The target is a bacterial SCP2 domain-containing protein.

Target sequence: MALAYGTDEWLQEYNKLVEEGLSTGQPFIIGLPEWVSTYEKLVQADEPYKAAAKTWEGSVVLHILAKPDIGIDRDIYIFMDLWHGDANYFRLVPPEVGEAGAFVITGEYERWKQVINKELETTKGLMQGKLKLKGDLPTIVRAVKAAVRLVELSGMIDTAFPDENPEAPQKIREVLAKAEQLGI

Starting minibinder sequence: SIDDFIDEIKVAIKVGLTPKELKVFLEINLDAVKGSPEYKKYLEIGRKYLKEYAEENGEYDVEL

A model of the two together, with the target as the first chain:
Amino acid sequence: MALAYGTDEWLQEYNKLVEEGLSTGQPFIIGLPEWVSTYEKLVQADEPYKAAAKTWEGSVVLHILAKPDIGIDRDIYIFMDLWHGDANYFRLVPPEVGEAGAFVITGEYERWKQVINKELETTKGLMQGKLKLKGDLPTIVRAVKAAVRLVELSGMIDTAFPDENPEAPQKIREVLAKAEQLGI
Amino acid sequence: SIDDFIDEIKVAIKVGLTPKELKVFLEINLDAVKGSPEYKKYLEIGRKYLKEYAEENGEYDVEL
Repeated sequence: MALAYGTDEWLQEYNKLVEEGLSTGQPFIIGLPEWVSTYEKLVQADEPYKAAAKTWEGSVVLHILAKPDIGIDRDIYIFMDLWHGDANYFRLVPPEVGEAGAFVITGEYERWKQVINKELETTKGLMQGKLKLKGDLPTIVRAVKAAVRLVELSGMIDTAFPDENPEAPQKIREVLAKAEQLGI
Repeated sequence: SIDDFIDEIKVAIKVGLTPKELKVFLEINLDAVKGSPEYKKYLEIGRKYLKEYAEENGEYDVEL
């Protein structure tokens, strides 16, 4: 039985996963709770992002499609609560919470890796159909400067990619198994 | 603002939009300022950047 999203109990258990991951030290595996928490703090502290996103309104959800051969045994939803330059929280969330975001961007793992490595710009990826959007595309296109800065910040995280790190797939599976009780 | 508009165009070019993609980008951004008293200035700037960029890439029929 999964804990109810948004309850104090849910948040306490989620934060335990974050703390456990942070305690292992960098590099962090892309998309795990500690990686997402580190990303949140970088965005929260970043004045260039705050300026570029000053008019932005709406949650942005990164939807990573399952890729079991590298440990991503099911879809992952990273929920970014963004508003007027502020980043409130970034979390892994249950699929039903992720699908309720204002802007849900869906892509395969390889597309997300290309984005983080600056090999695929997000707005271009959406215009070319390499990433899929549930939400208002023109609103995203008008925010290219903010999107570029968000990606720059993600690149400041010392990141392990599971297709390049043989131990990472098992770690991902272990974290996802613990996350089942959260509905993630 | 005009300066913000120019900055957005420069970012779009730097990230490697094609001339046709830049046209779509400009159409979206120009629509957002359609009610501005300075709309004609925005349009003139957009046309200039698109024409120069398209020609640098060998495309002479991409225009706003």

All structures and outcomes here are computed rather than measured, and real binding may differ.

## Step 1

The starting design is the first baseline. Glu8Phe + Val15Ala alters its first helix, where Glu8 grazes target Arg142, Val144 and Lys145, and Val15 rests against target Glu121. The pair is predicted to weaken binding. The variant has no reliable placement on the target, but alanine may be too short to reach Glu121.

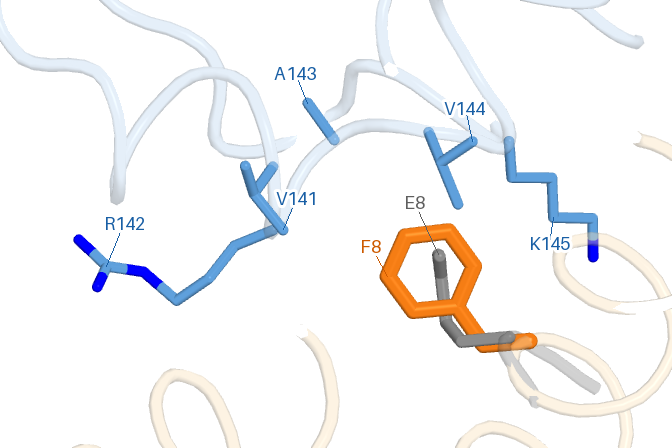
Glu8Phe overlaid on the baseline pose near target Arg142, Val144 and Lys145, with the old side chain gray, the new one orange and target residues blue. The close-ups each come from a single predicted structure, whose polar contacts are dashed; the text goes by what most predictions agree on, which may be fewer bonds.

## Step 2

Glu21Asp + Phe25Pro changes the binder's second helix. Glu21 touches target Met127 and hydrogen-bonds to Gln128, while Phe25 covers target Val141 and Val144. For predicted binding, the pair is detrimental. The new contacts are uncertain, though proline probably disturbs the helix as well as removing the aromatic cover.

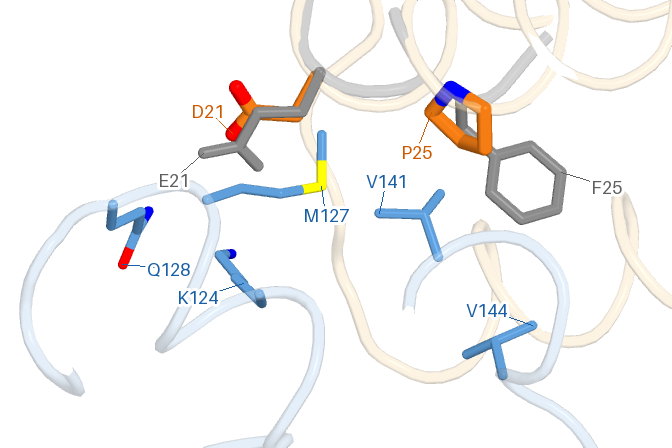
Glu21Asp + Phe25Pro overlaid on the baseline pose near target Met127, Gln128, Val141 and Val144.

## Step 3

Leu17Gln + Ile28Asp replaces a loop leucine lying against target Lys124 and a second-helix isoleucine contacting target Pro138, Val141 and Arg142. With both included, the binder is expected to underperform the baseline. No dependable pose emerges. Aspartate might complement the arginine, but burying a charge against proline and valine is likely costly.

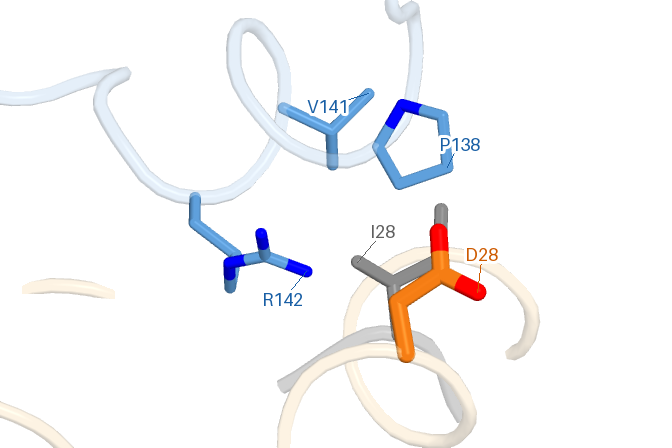
Ile28Asp overlaid on the baseline pose near target Pro138, Val141 and Arg142.

## Step 4

Glu21Gln + Phe25Tyr makes conservative changes to the binder's contacts with target Met127 and Gln128, and with Val141 and Val144, respectively. The modelled binder then holds on more loosely than the baseline. Its position is unresolved, but the added hydroxyl may suit the nonpolar valines poorly, or the lost charge may matter.

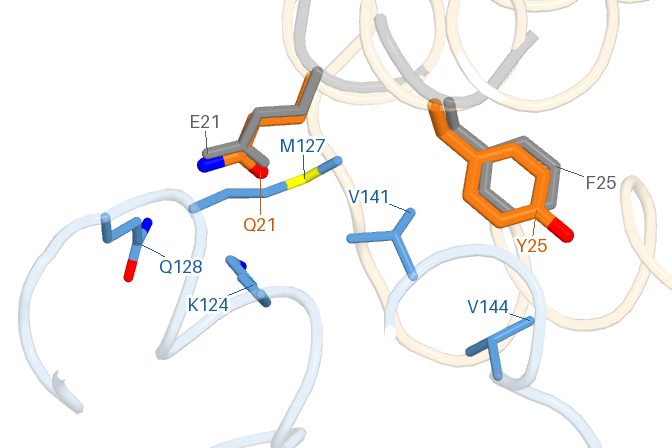
Glu21Gln + Phe25Tyr with target Lys124, Met127, Gln128, Val141 and Val144.

## Step 5

Glu21His + Val24Phe replaces two second-helix residues that touch target Met127, with Glu21 also bonding to target Gln128. The predicted verdict is reduced binding. The variant cannot be placed with confidence, although two rings could plausibly crowd the methionine.

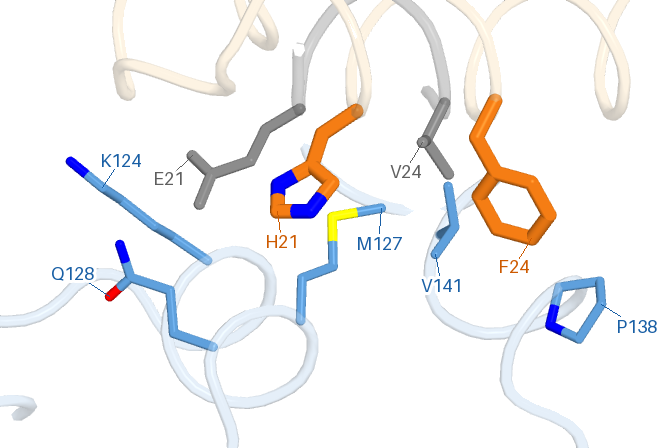
Glu21His + Val24Phe with target Met127, Gln128, Pro138 and Val141.

## Step 6

Asp7Thr + Glu21Ala removes two binder carboxylates: first-helix Asp7 forms a salt bridge with target Lys145, and Glu21 bonds to target Gln128. The change weakens computed binding and leaves the pose uncertain. Threonine cannot form a salt bridge, nor alanine a side-chain hydrogen bond, so either loss may contribute.

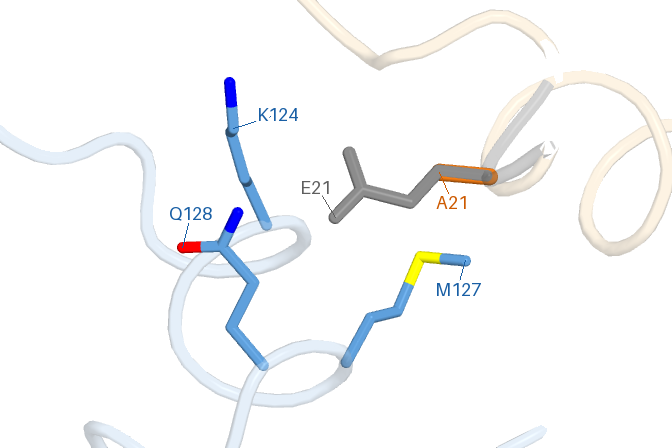
Glu21Ala overlaid on the baseline pose near target Lys124, Met127 and Gln128.

## Step 7

Glu8Phe + Ile28Phe puts rings in place of the binder's lightly engaged Glu8 and of Ile28, which sits on target Pro138, Val141 and Arg142. The expected effect on binding is detrimental. No clear arrangement results, and the rings may simply be too bulky.

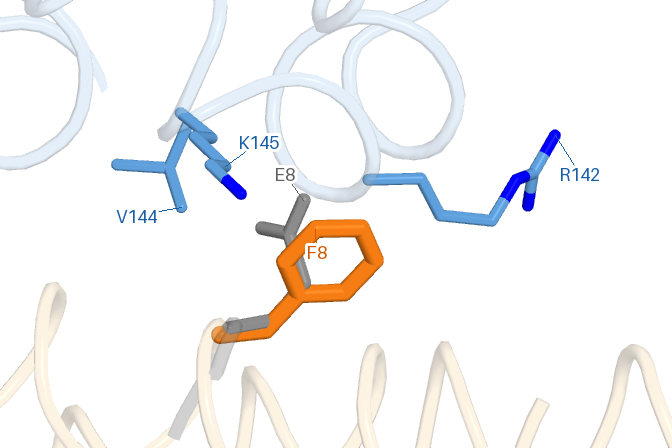
Glu8Phe overlaid on the baseline pose near target Arg142, Val144 and Lys145.

## Step 8

Lys10Leu + Val11Ser changes first-helix neighbors. Lys10 has no consistent target partner, whereas Val11 nestles against target Val144 and Lys145. A binder carrying both is predicted to fall short of the baseline. Its contacts are undetermined, but small, polar serine probably gives up useful nonpolar packing.

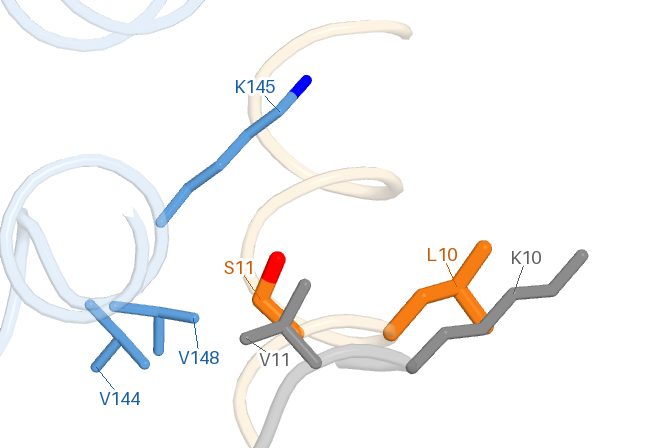
Lys10Leu + Val11Ser with target Val144, Lys145 and Val148.

## Step 9

Glu8His + Ile28Leu again alters the binder's marginal Glu8 and its contact with target Pro138, Val141 and Arg142. Afterward, the predicted grip is looser than the baseline's. There is no trustworthy pose to explain this. Leucine preserves size and hydrophobicity, so side-chain branching may matter, or the histidine may be responsible.

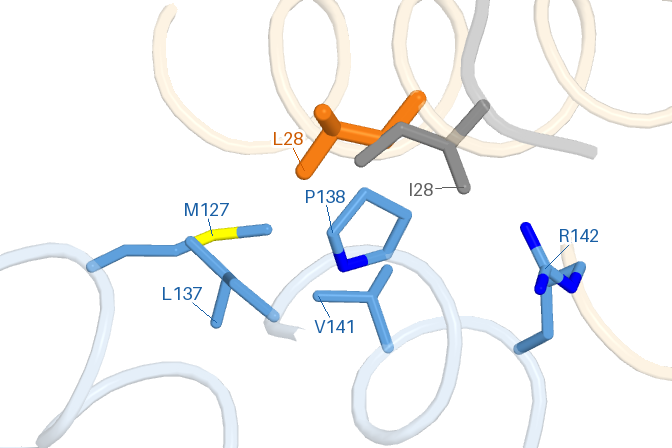
Ile28Leu with target Leu137, Pro138, Val141 and Arg142.

## Step 10

Asp7Trp + Phe25Met replaces the binder's salt-bridge partner for target Lys145 and its ring over target Val141 and Val144. The computed result is reduced binding, without a settled pose. Tryptophan lacks the complementary charge, and flexible methionine may cover the valines less well.

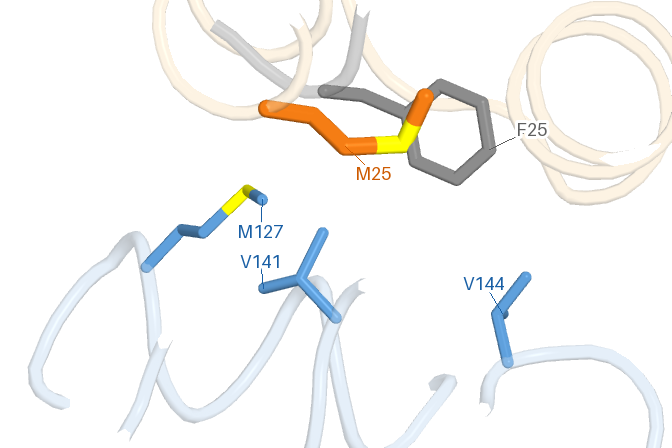
Phe25Met with target Met127, Val141 and Val144.

## Step 11

Val11Ile + Val15Ile enlarges two first-helix residues of what is still the starting design. Val11 meets target Val144 and Lys145, and Val15 meets target Glu121. The pair greatly improves predicted binding, and this design becomes the baseline.

Both isoleucines keep the same partners. Each adds a carbon while retaining valine's branching near the backbone, which probably fills out the existing contacts. Their separate contributions are unknown.

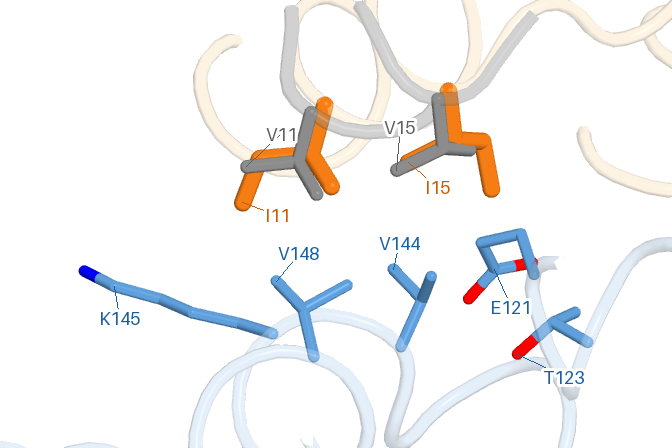
Val11Ile + Val15Ile with target Glu121, Thr123, Val144, Lys145 and Val148.

## Step 12

Ile15Tyr + Leu17Pro changes binder Ile15, against target Glu121, and loop residue Leu17, now against target Lys124 and Met127. For modelled binding, the pair is strongly detrimental. The binder no longer has a reliable placement. Tyrosine may overfill the space, while proline could reshape the loop and sacrifice leucine's packing.

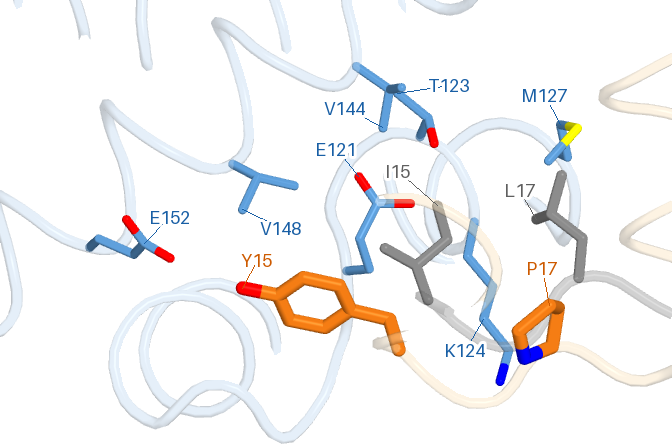
Ile15Tyr + Leu17Pro with target Glu121, Thr123, Lys124 and Met127.

## Step 13

Asp7Gln + Glu21Gln puts neutral amides in place of the binder acids that pair with target Lys145 and Gln128. With these included, the binder is expected to trail the baseline by a wide margin.

Gln7 only brushes Lys145, and Gln21 stays against target Met127 but loses the hydrogen bond to Gln128. Losing these polar links likely accounts for the decline, even though glutamine can in principle form hydrogen bonds.

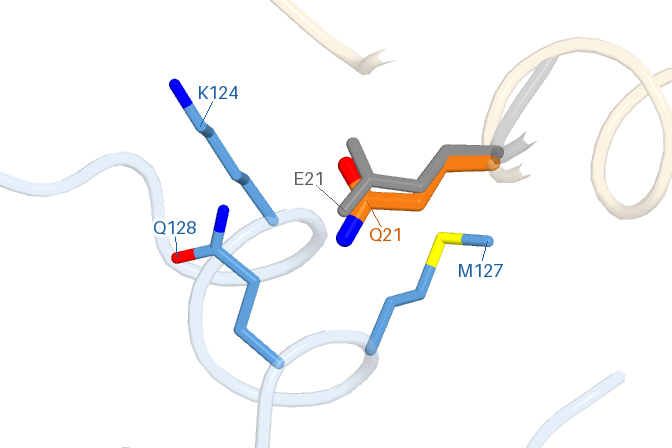
Glu21Gln with target Lys124, Met127 and Gln128.

## Step 14

Ile15His + Ile28Pro replaces an isoleucine in each binder helix, one on target Glu121 and the other on target Pro138, Val141 and Arg142. Ile28 also has a backbone hydrogen bond with Arg142. The resulting binder is predicted to hold on far more loosely than the baseline. Its pose is unclear, but proline may distort the second helix, and histidine may pack less well than isoleucine.

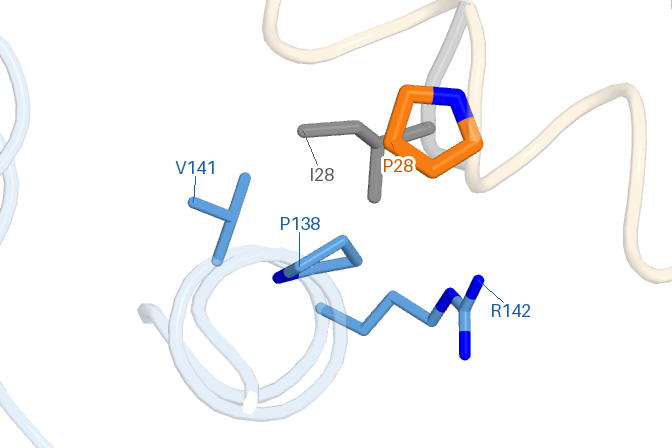
Ile28Pro overlaid on the baseline pose near target Pro138, Val141 and Arg142.

## Step 15

Asp7Glu + Glu8Asp swaps adjacent first-helix acids. Asp7 bridges to target Lys145, while Glu8 only skims target Val141, Arg142, Val144 and Lys145. The predicted verdict is improved binding, and both substitutions join the baseline.

Glu7 keeps the salt bridge and also lies against Lys145, and Asp8 settles onto Val144. Net charge is unchanged, so the gain probably comes from better-matched side-chain lengths at one or both positions.

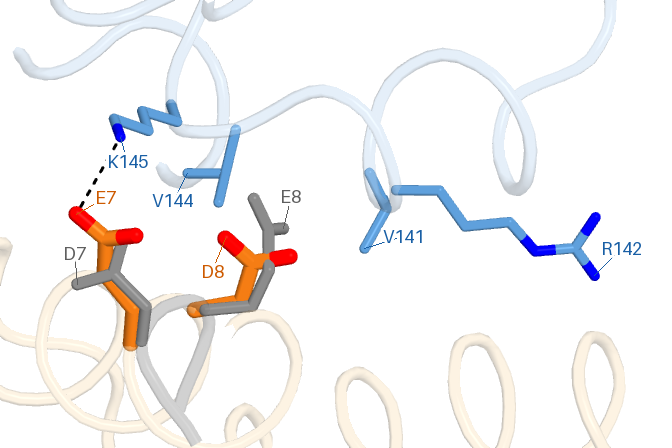
Asp7Glu + Glu8Asp with target Val141, Arg142, Val144 and Lys145.

## Step 16

Glu7Lys + Glu21Asp reverses the binder charge facing target Lys145 and shortens the acid contacting target Met127 and Gln128. The pair sharply weakens predicted binding.

Lys7 makes no lasting contact, and binder Asp8 loses its packing against target Val144. Asp21 retains both its packing and its hydrogen bond. This suggests that the broken salt bridge and repulsion between lysines are the main cost, although the substitutions are not tested separately.

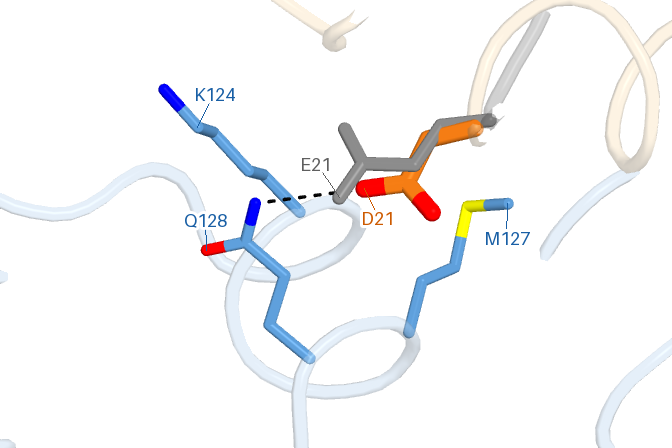
Glu21Asp with target Lys124, Met127 and Gln128.

## Step 17

Glu7Asp + Asp31Leu shortens the binder's partner for target Lys145 and replaces second-helix Asp31, which forms a salt bridge with target Arg142 in the baseline. In terms of expected binding, the pair is highly detrimental.

Neither new residue engages the target consistently. Arg142 also loses its backbone hydrogen bond with binder Ile28 and its contact with binder Ala32, while binder Glu21 gains packing against target Lys124. The loss of both salt bridges probably outweighs that gain. Asp7 reaches Lys145 in earlier designs, so its failure to do so here may depend on the surrounding sequence.

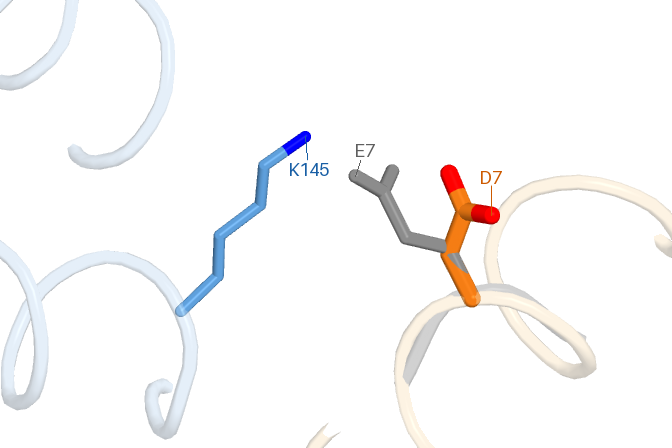
Glu7Asp with target Lys145.

## Final design

The best design is that of step 15, carrying Asp7Glu + Glu8Asp + Val11Ile + Val15Ile. It is predicted to bind far better than the starting design, with a confidently modelled interface.

Final sequence: SIDDFIEDIKIAIKIGLTPKELKVFLEINLDAVKGSPEYKKYLEIGRKYLKEYAEENGEYDVEL

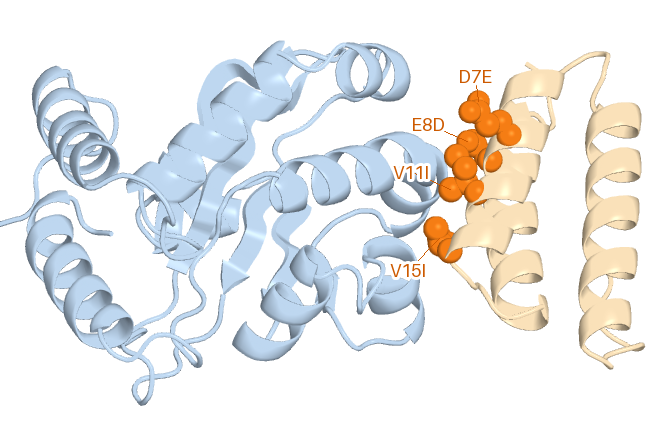
The final complex, with the target pale blue, the binder pale orange and side chains that differ from the start as orange spheres.

The predictions favor a binder with closely fitted nonpolar side chains flanked by acids. On the first helix, they prefer isoleucine at positions 11 and 15, the former against target Val144 and Lys145 and the latter against target Glu121. They also prefer Glu7, paired with target Lys145, alongside the shorter Asp8. Both preferences rest on paired substitutions.

In the binder's loop, the favored design keeps Gly16, with its backbone hydrogen bond to target Lys124, and nonpolar Leu17 against target Lys124 and Met127. On the second helix, hydrophobic Val24, Phe25, Ile28 and Ala32 cover target Met127, Pro138, Val141, Arg142 and Val144. Binder Glu21 and Asp31 supply carboxylates for target Gln128 and Arg142, respectively.

The predictions disfavor variants that neutralize or reverse these acids, put proline at binder positions 17, 25 or 28, make the nonpolar contacts polar, or add rings at positions 7, 8, 15, 21, 24 or 28. Because substitutions always come in pairs, these cautions are less certain for any single residue. What the predictions reward is a small adjustment of side-chain length that preserves the chemistry of each contact.